Engineer: The target is the DUF2726 domain-containing protein from Posidoniimonas corsicana.

Target sequence: MPKRSPLLDSDSRSPYSPQPRLISAGELRFYHTVLEPGFGNRFYIGVQVPMTAVLRVDEDQWDRAAGRKIRQKRFDFVLAYPKTFRIAAVIELDDLTHRSPSRRRRDRFVEEALLQAGVLLVRIPVYRKYDAKRIRAMIQRRLREHRTRKNTA

Starting binder: MFSGMSEKELDALAESFWKELQRRHKENTGSGKPLKIDREAFRSFARTSDEADVMMAIDMLAKQ

Here is the predicted structure of the unmutated complex.
């Protein structure tokens, strides 16, 4: 076994380093100003939730386009009922100051997939200053309307 | 809200919302300050959102 110098080992670097935080600064601001104050007592608020935790893909579709489109993707926020962890809504923040063509294609796919699965999607633009009361009221309205549609089916 | 509309109708509606955003922004800030919203990003949001939600977004974005 060759001898090793500690100084030579000090030049080795791990390919891993920690992320500075779980979510972006913009997502953190939305969480603290809108979501947690309005919904934290009534819902579990998931962040960066894998799409596969919300959308179930049939076993025979997993290795095809439907499975590939969701395997490595995440939703910004998910509201779930705290007793059952049933999904109440997916909430996505839209940065309308810039959006790549690939992000636009993702957005259309996500909308169609959630609609077909019967999962409520609420898209909210990123604002410099949120009117938190109006946005919470809008989310509450969408939740009520979605429950009503499911109950009358 | 936009269920049953053709792609051409959705495109026209999204453009009408975009024009309204530009108009309100100009009213709020005058002609010297550019609107910092990407047209295609906004139109994509508008095509996939409830009309009431789009109008709320226009109100908030036009003031920024």
């Amino acid at each position: 076994m060759p001898k090793r110098s500690p100084l030579l080992d000090s030049d080795s670097r791990s390919p891993y380093s920690p992320q500075p935080r779980l979510i972006s600064a913009g997502e953190l601001r939305f969480y603290h100003t809108v979501l947690e104050p309005g919904f934290g007592n009534r819902f579990y608020i998931g962040v960066q939730v894998p799409m596969t935790a919300v959308l179930r893909v049939d076993e025979d579709q997993w290795d095809r386009a439907a499975g590939r489109k969701i395997r490595q993707k995440r939703f910004d926020f998910v509201l779930a009922y705290p007793k059952t962890f049933r999904i109440a809504a997916v909430i996505e923040l839209d940065d309308l100051t810039h959006r790549s063509p690939s992000r636009r294609r993702r957005d259309r796919f996500v909308e169609e997939a959630l609609l077909q699965a019967g999962v409520l999607l609420v898209r909210i633009p990123v604002y410099r200053k949120y009117d938190a009361k109006r946005i919470r009221a809008m989310i509450q309205r969408r939740l009520r309307e979605h429950r009503t549609r499911k109950n009358t089916a | 809200m936009f269920s049953g509309m053709s792609e051409k109708e959705l495109d026209a509606l999204a453009e009408s919302f975009w024009k309204e955003l530009q108009r309100r922004h100009k009213e709020n800030t005058g002609s010297g300050k550019p609107l910092k919203i990407d047209r295609e990003a906004f139109r994509s949001f508008a095509r996939t959102s409830d009309e009431a939600d789009v109008m709320m977004a226009i109100d908030m974005l036009a003031k920024q």

Analyst: All structures and binding outcomes here come from computer prediction, not from laboratory measurement.

Engineer: The first round edits the binder's third helix with M60W. What happens?

Analyst: It scores below the starting design in silico. W60 lies against the same target residues as methionine: Y127, D131, R134 and I135. Binder D38 gains a salt bridge to target R104, but binder Q64 loses its hydrogen bond to the target's R128 backbone. The rigid ring may fit less comfortably than a flexible chain.

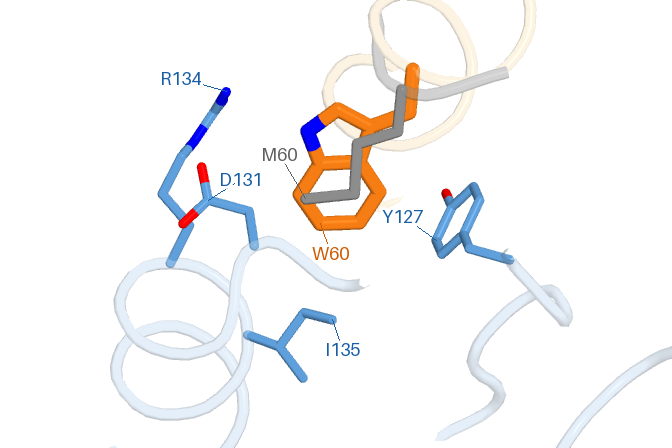
M60W beside target Y127, D131, R134 and I135, with the old side chain gray, the new one orange and the target's residues blue. In every panel, a dashed line is a polar contact in that particular model; the text counts only contacts that most of the models share.

Engineer: What about F45H, D53W and M60Y together?

Analyst: Predicted affinity decreases. H45 adds a hydrogen bond to target D94. W53 reaches a hydrophobic patch including target I124 and I139, but sacrifices the aspartate's salt bridges to R141 and R142. Y60 keeps only target Y127. Those losses may outweigh the gains, though no single edit can be blamed.

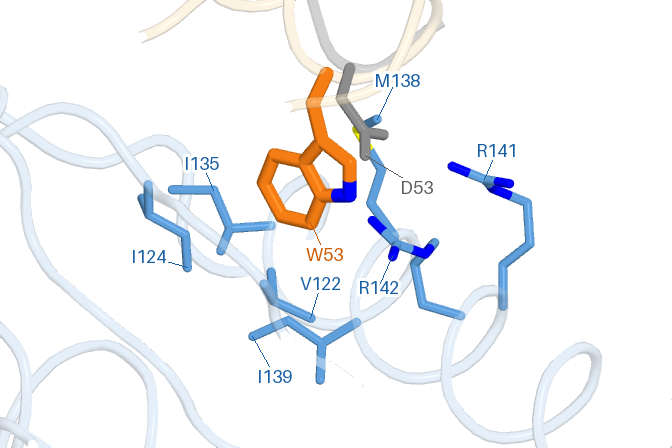
D53W with target I124, M138, I139, R141 and R142.

Engineer: And A41I alone, in the second helix?

Analyst: It is expected to be a much weaker binder. The original alanine rests against target L96, and with isoleucine the prediction finds no reliable placement for the binder. I infer that there is little room here for a branched side chain.

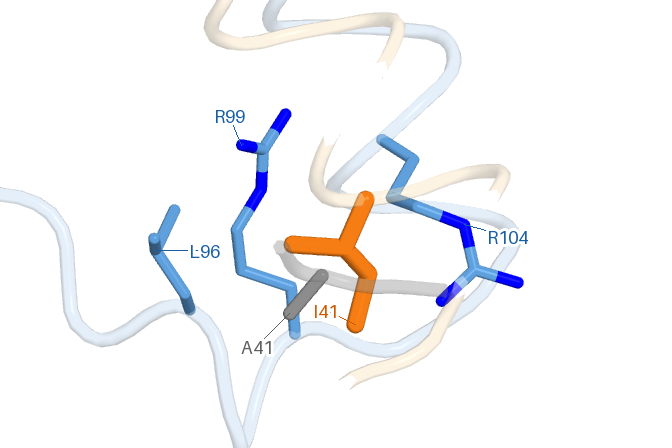
A41I near target L96, R99 and R104.

Engineer: How does E40F with A41Y fare?

Analyst: It scores far below the starting design in silico, and the binding position is again uncertain. Originally, E40 lies against target R104 and A41 against L96. Crowding at binder position 41 is plausible, but removing an acid beside an arginine could also matter.

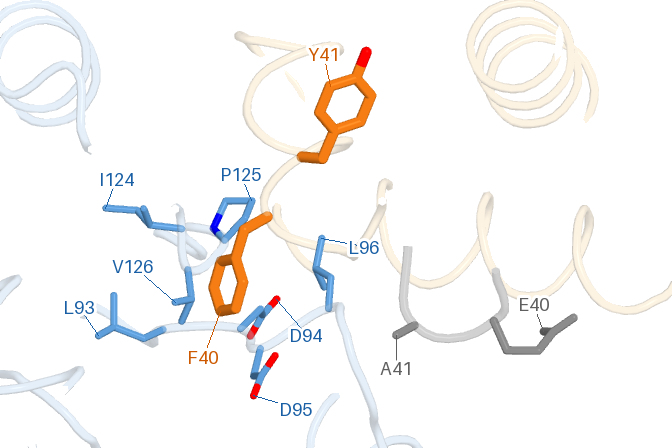
E40F and A41Y laid onto the earlier design's pose, near target D95, L96 and P125.

Engineer: What does F45E do?

Analyst: Predicted affinity drops sharply. Phenylalanine covers target L96, R123 and P125, whereas the glutamate variant has no dependable docking arrangement. Despite the arginine, this site seems to need a broad nonpolar face, and burying a charge there would be costly.

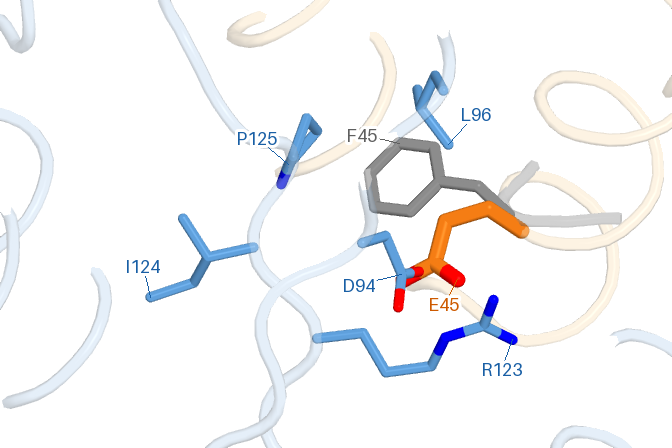
F45E laid onto the earlier design's pose, near target D94, L96, R123 and P125.

Engineer: Suppose A41I is paired with A57M.

Analyst: That underperforms the starting design by a wide margin in silico. The binder shifts, with I41 against target D95, L96 and P125, and M57 against P125 and Y127, which alanine only grazes. Binder D38 loses its backbone hydrogen bond to target L96, and binder I37 leaves L96 too. The added bulk appears to displace the binder.

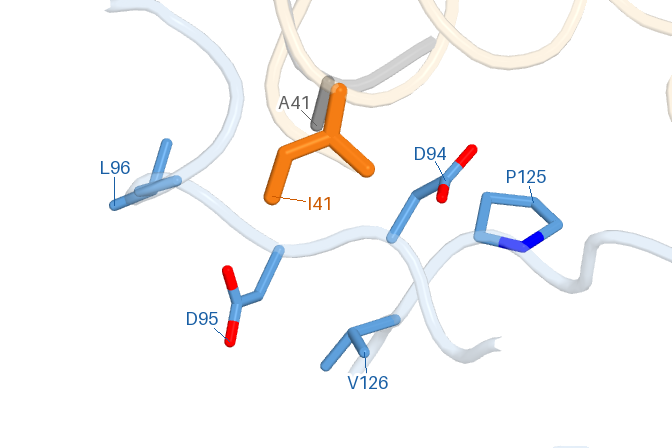
A41I with the old binder laid onto the new pose, near target D95, L96 and P125.

Engineer: And A41M with F42Y?

Analyst: The pair is predicted to bind more weakly. M41 keeps target L96 and adds R99, while Y42 loses the phenylalanine's faint touch on L96. New salt bridges form elsewhere, but binder F45 comes off L96, and the links from binder T48 to target R123 and binder D53 to target R142 disappear. The second helix may sit less snugly.

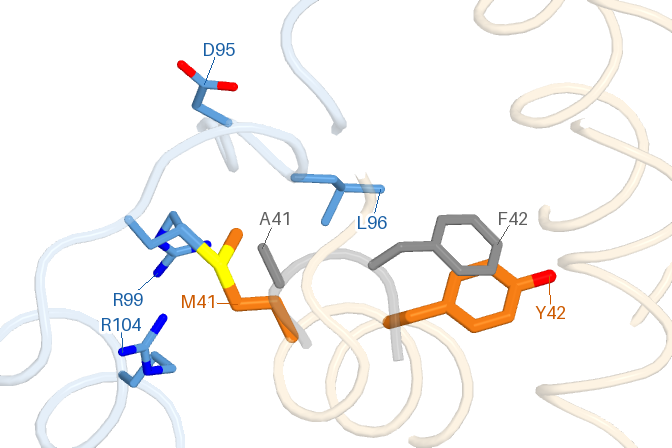
A41M and F42Y near target L96, R99 and R104.

Engineer: What comes of F42M, F45I and M56Q?

Analyst: They score below the starting design in silico. M42 has no lasting contact, I45 retains only target L96, and Q56 keeps target R134 but gives up I135 and M138. Fresh polar contacts with target R104 and E111 apparently cannot replace the hydrophobic coverage.

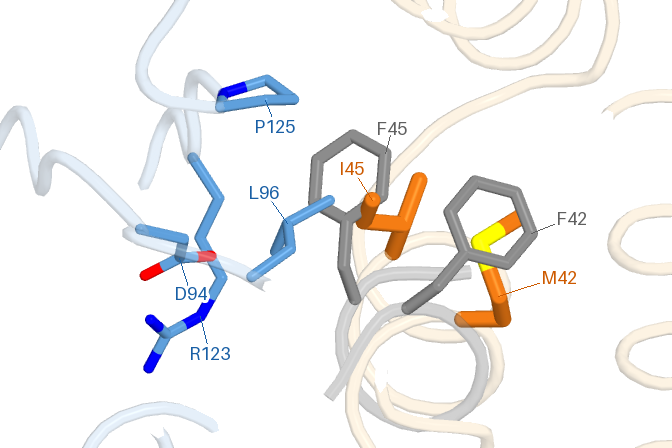
F45I and F42M with target L96, R123 and P125.

Engineer: How about S44D with D50T?

Analyst: Predicted affinity increases, making this the running best. Serine only brushes target R104, but D44 lies against it and forms a salt bridge, while binder E40 loses contact there. T50 gives up a salt bridge to target R141, yet also removes a negative charge near target E145. Either change could help.

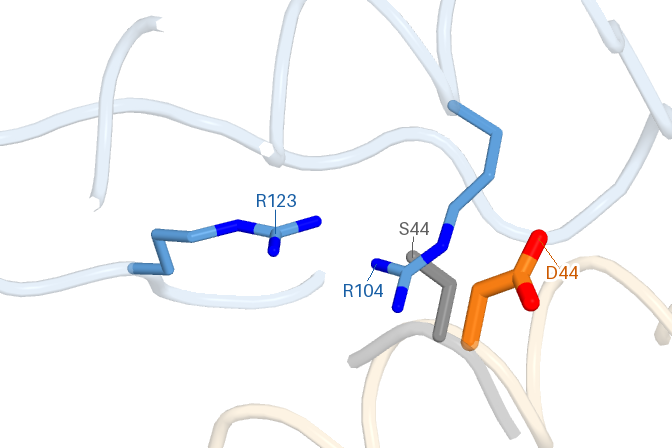
S44D with target R104 and R123.

Engineer: On that design, what do F42M and K63T do?

Analyst: The result is expected to be a weaker binder. M42 loses a marginal contact with target L96, and T63 loses the backbone-mediated hydrogen bond to target R128. Binder R47 gains a salt bridge to target E111, but binder D44 loses its bridge to R104, which may contribute to the decline.

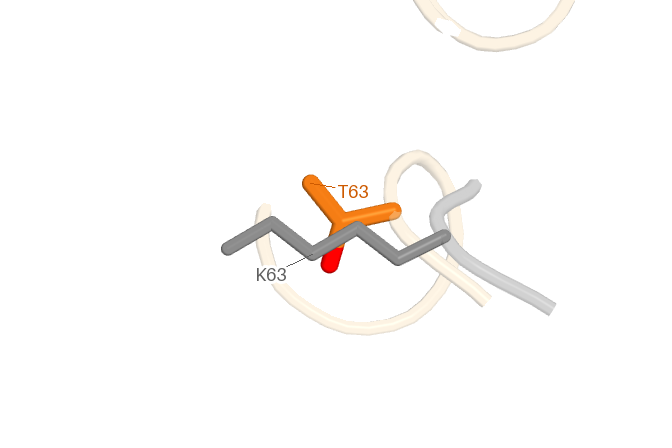
K63T, with no target residue close enough to be drawn.

Engineer: What about F45W alone?

Analyst: It outperforms the running best in silico and takes its place. Phenylalanine in this background contacts target L96 and P125. Tryptophan keeps both, extends to D94 and R123, and hydrogen bonds to the R123 backbone. Its larger ring and NH donor seem well suited to a nonpolar site with an available backbone carbonyl.

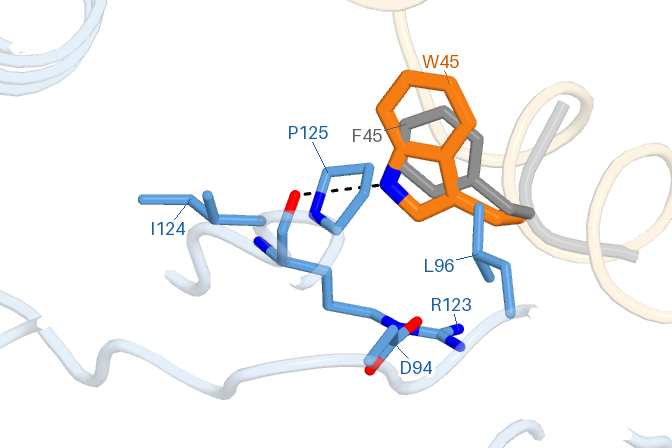
F45W with target D94, L96, R123 and P125.

Engineer: And the loop edits S31P and I37V?

Analyst: Predicted affinity is essentially unchanged, so neither is kept. Binder position 31 has no persistent target contact with either residue. The shorter V37 only skims target L96, suggesting that the isoleucine's closer contact contributes little.

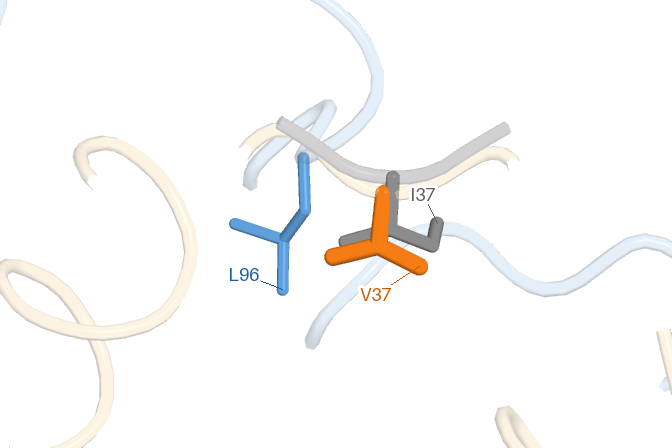
I37V beside target L96.

Engineer: What if I37V comes with A52E and M60I?

Analyst: That scores about level with the running best in silico, which stays in place. V37 loosens against target L96, while E52 creates a salt bridge to target R141 where alanine has no contact. I60 keeps target Y127 and D131 but loses I135, and binder A57 leaves Y127. Gains and losses may cancel.

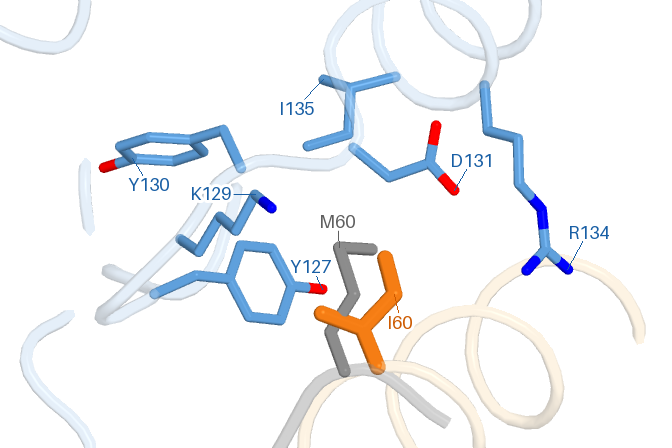
M60I with target Y127, D131 and I135.

Engineer: How do E40N, A41K and L61I fare?

Analyst: They are predicted to bind far more weakly. N40 loses target R99, and I61 keeps target Y127. K41 still meets target L96 and adds hydrogen bonds to the T97 and S100 backbones. However, binder W45 comes off L96, and binder A57 and M60 leave Y127 as the binder's loop contacts it. A long side chain at 41 may be disturbing the fit.

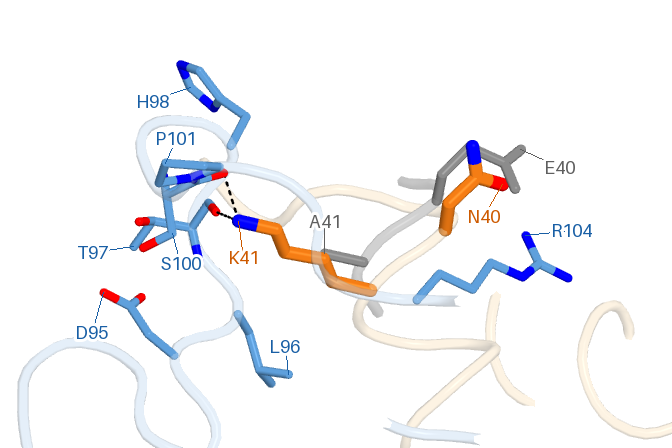
A41K and E40N near target L96, T97, S100 and R104.

Engineer: What does I37V do by itself?

Analyst: Predicted binding stays about the same, and the edit is not kept. Valine lightly touches target L96 and T97 instead of resting on L96, so the extra carbon of isoleucine appears dispensable.

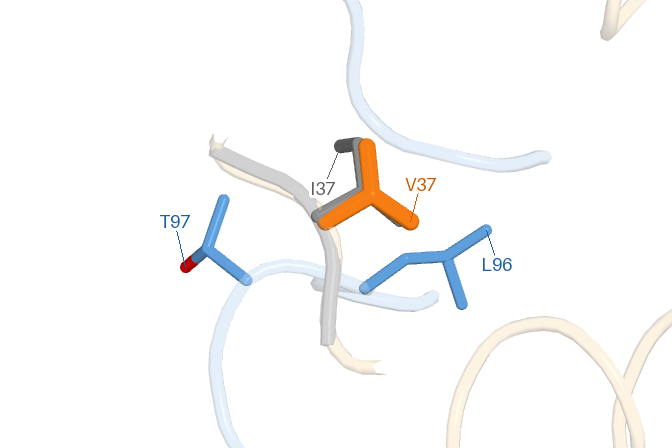
I37V with target L96 and T97.

Engineer: And T50I, D59G and M60R?

Analyst: Predicted affinity falls steeply. I50, like threonine, hardly reaches target R141. G59 loses the salt bridge to target R134, and R60 keeps Y127 but loses D131 and I135. Binder M56 also leaves target M138. Glycine can destabilize a helix, and arginine brings positive charge near R134, so several causes are plausible.

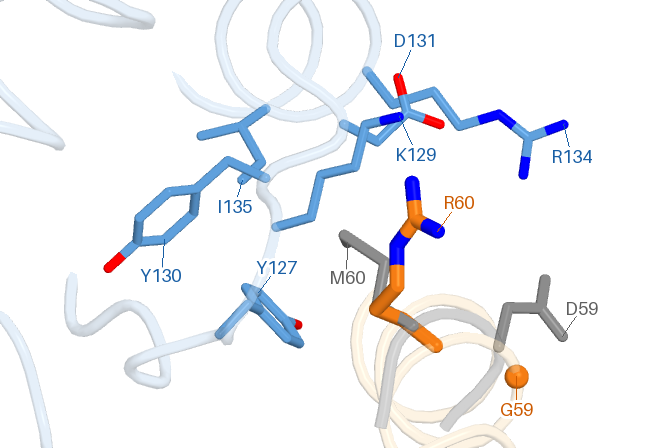
M60R and D59G with target Y127, D131, R134 and I135.

Engineer: What happens with I37V, M56F and A57T?

Analyst: The variant scores far below the running best in silico. V37 again just grazes target L96. F56 adds target I135 to methionine's R134 and M138, while T57 trades target Y127 for P125. Binder K63 ends up near the similarly charged target R134. The contacts don't clearly explain so large a drop, but since I37V alone is neutral, I suspect the helix edits.

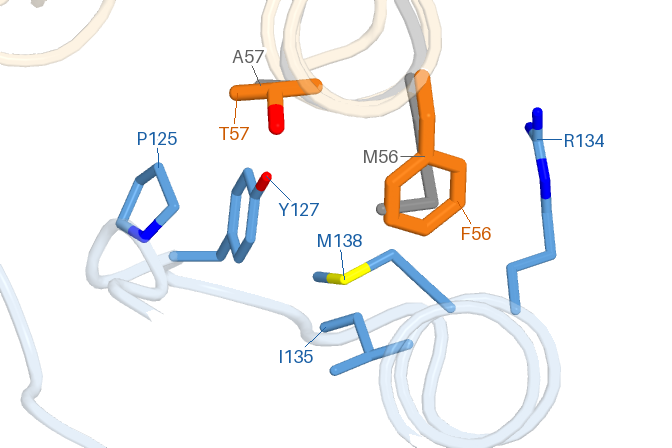
M56F and A57T with target P125, Y127, R134, I135 and M138.

Engineer: And A14L, I37V and S49Q?

Analyst: This combination is predicted to bind more tightly and becomes the running best. Like the alanine before it, L14 makes no steady target contact. V37 brushes target L96 and T97, and Q49 newly grazes target R123. Binder T48 gains a hydrogen bond to target E111, while binder D53 leaves M138. The benefit may be indirect, perhaps through the binder's own fold, and the contacts don't settle its source.

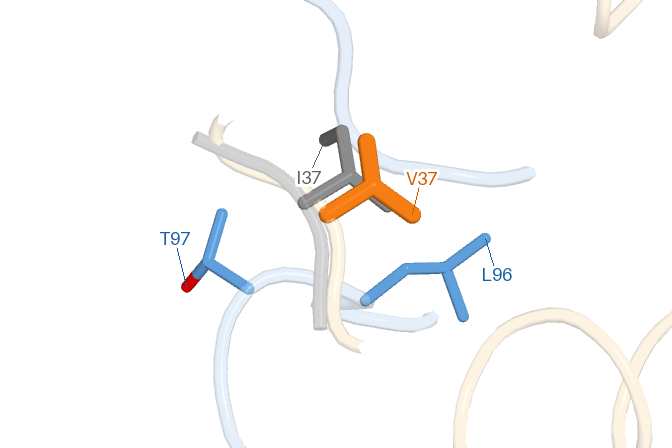
I37V next to target L96 and T97.

Engineer: Which design is best overall?

Analyst: That last one, carrying A14L, I37V, S44D, F45W, S49Q and D50T. It is expected to be a much stronger binder than the start, and its interface is predicted with confidence.

Final binder: MFSGMSEKELDALLESFWKELQRRHKENTGSGKPLKVDREAFRDWARTQTEADVMMAIDMLAKQ

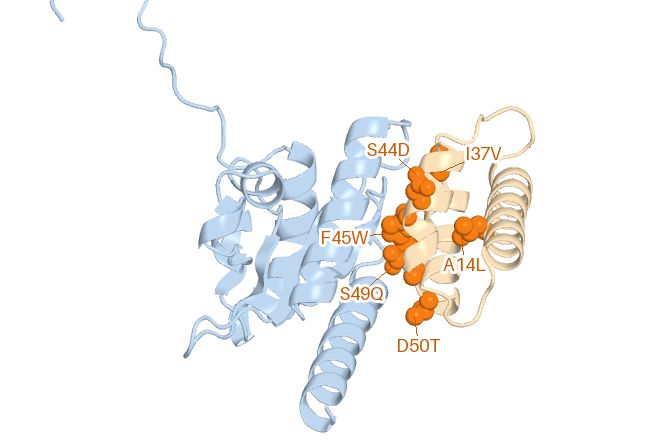
The whole final complex, with the target pale blue, the binder pale orange and the side chains that differ from the start as orange spheres.

Engineer: So what does this target want from a binder?

Analyst: Around target L96, the predictions favor a small residue at binder 41 and a large aromatic at 45. Tryptophan does best, covering L96 and P125 and hydrogen bonding to the R123 backbone. Binder D38 pairs backbone to backbone with L96, while 37 accepts isoleucine or valine.

They also favor acids facing the target's arginines: binder D44 with R104 and R108, D53 with R141, and D59 with R134. Binder T48 supplies a hydrogen bond to target E111. Along the third helix, binder M56 covers target R134 and M138, while A57, M60, L61 and Q64 gather around target Y127, with Q64 bonding to the R128 backbone.

The predictions argue against enlarging binder 41, putting glutamate at 45 or placing tryptophan at 60. Variants with tyrosine or arginine at 60, or with changes at 56 or 57, also underperform in silico, though always alongside other edits. Extra salt bridges seem a poor trade when they come with lost hydrophobic packing.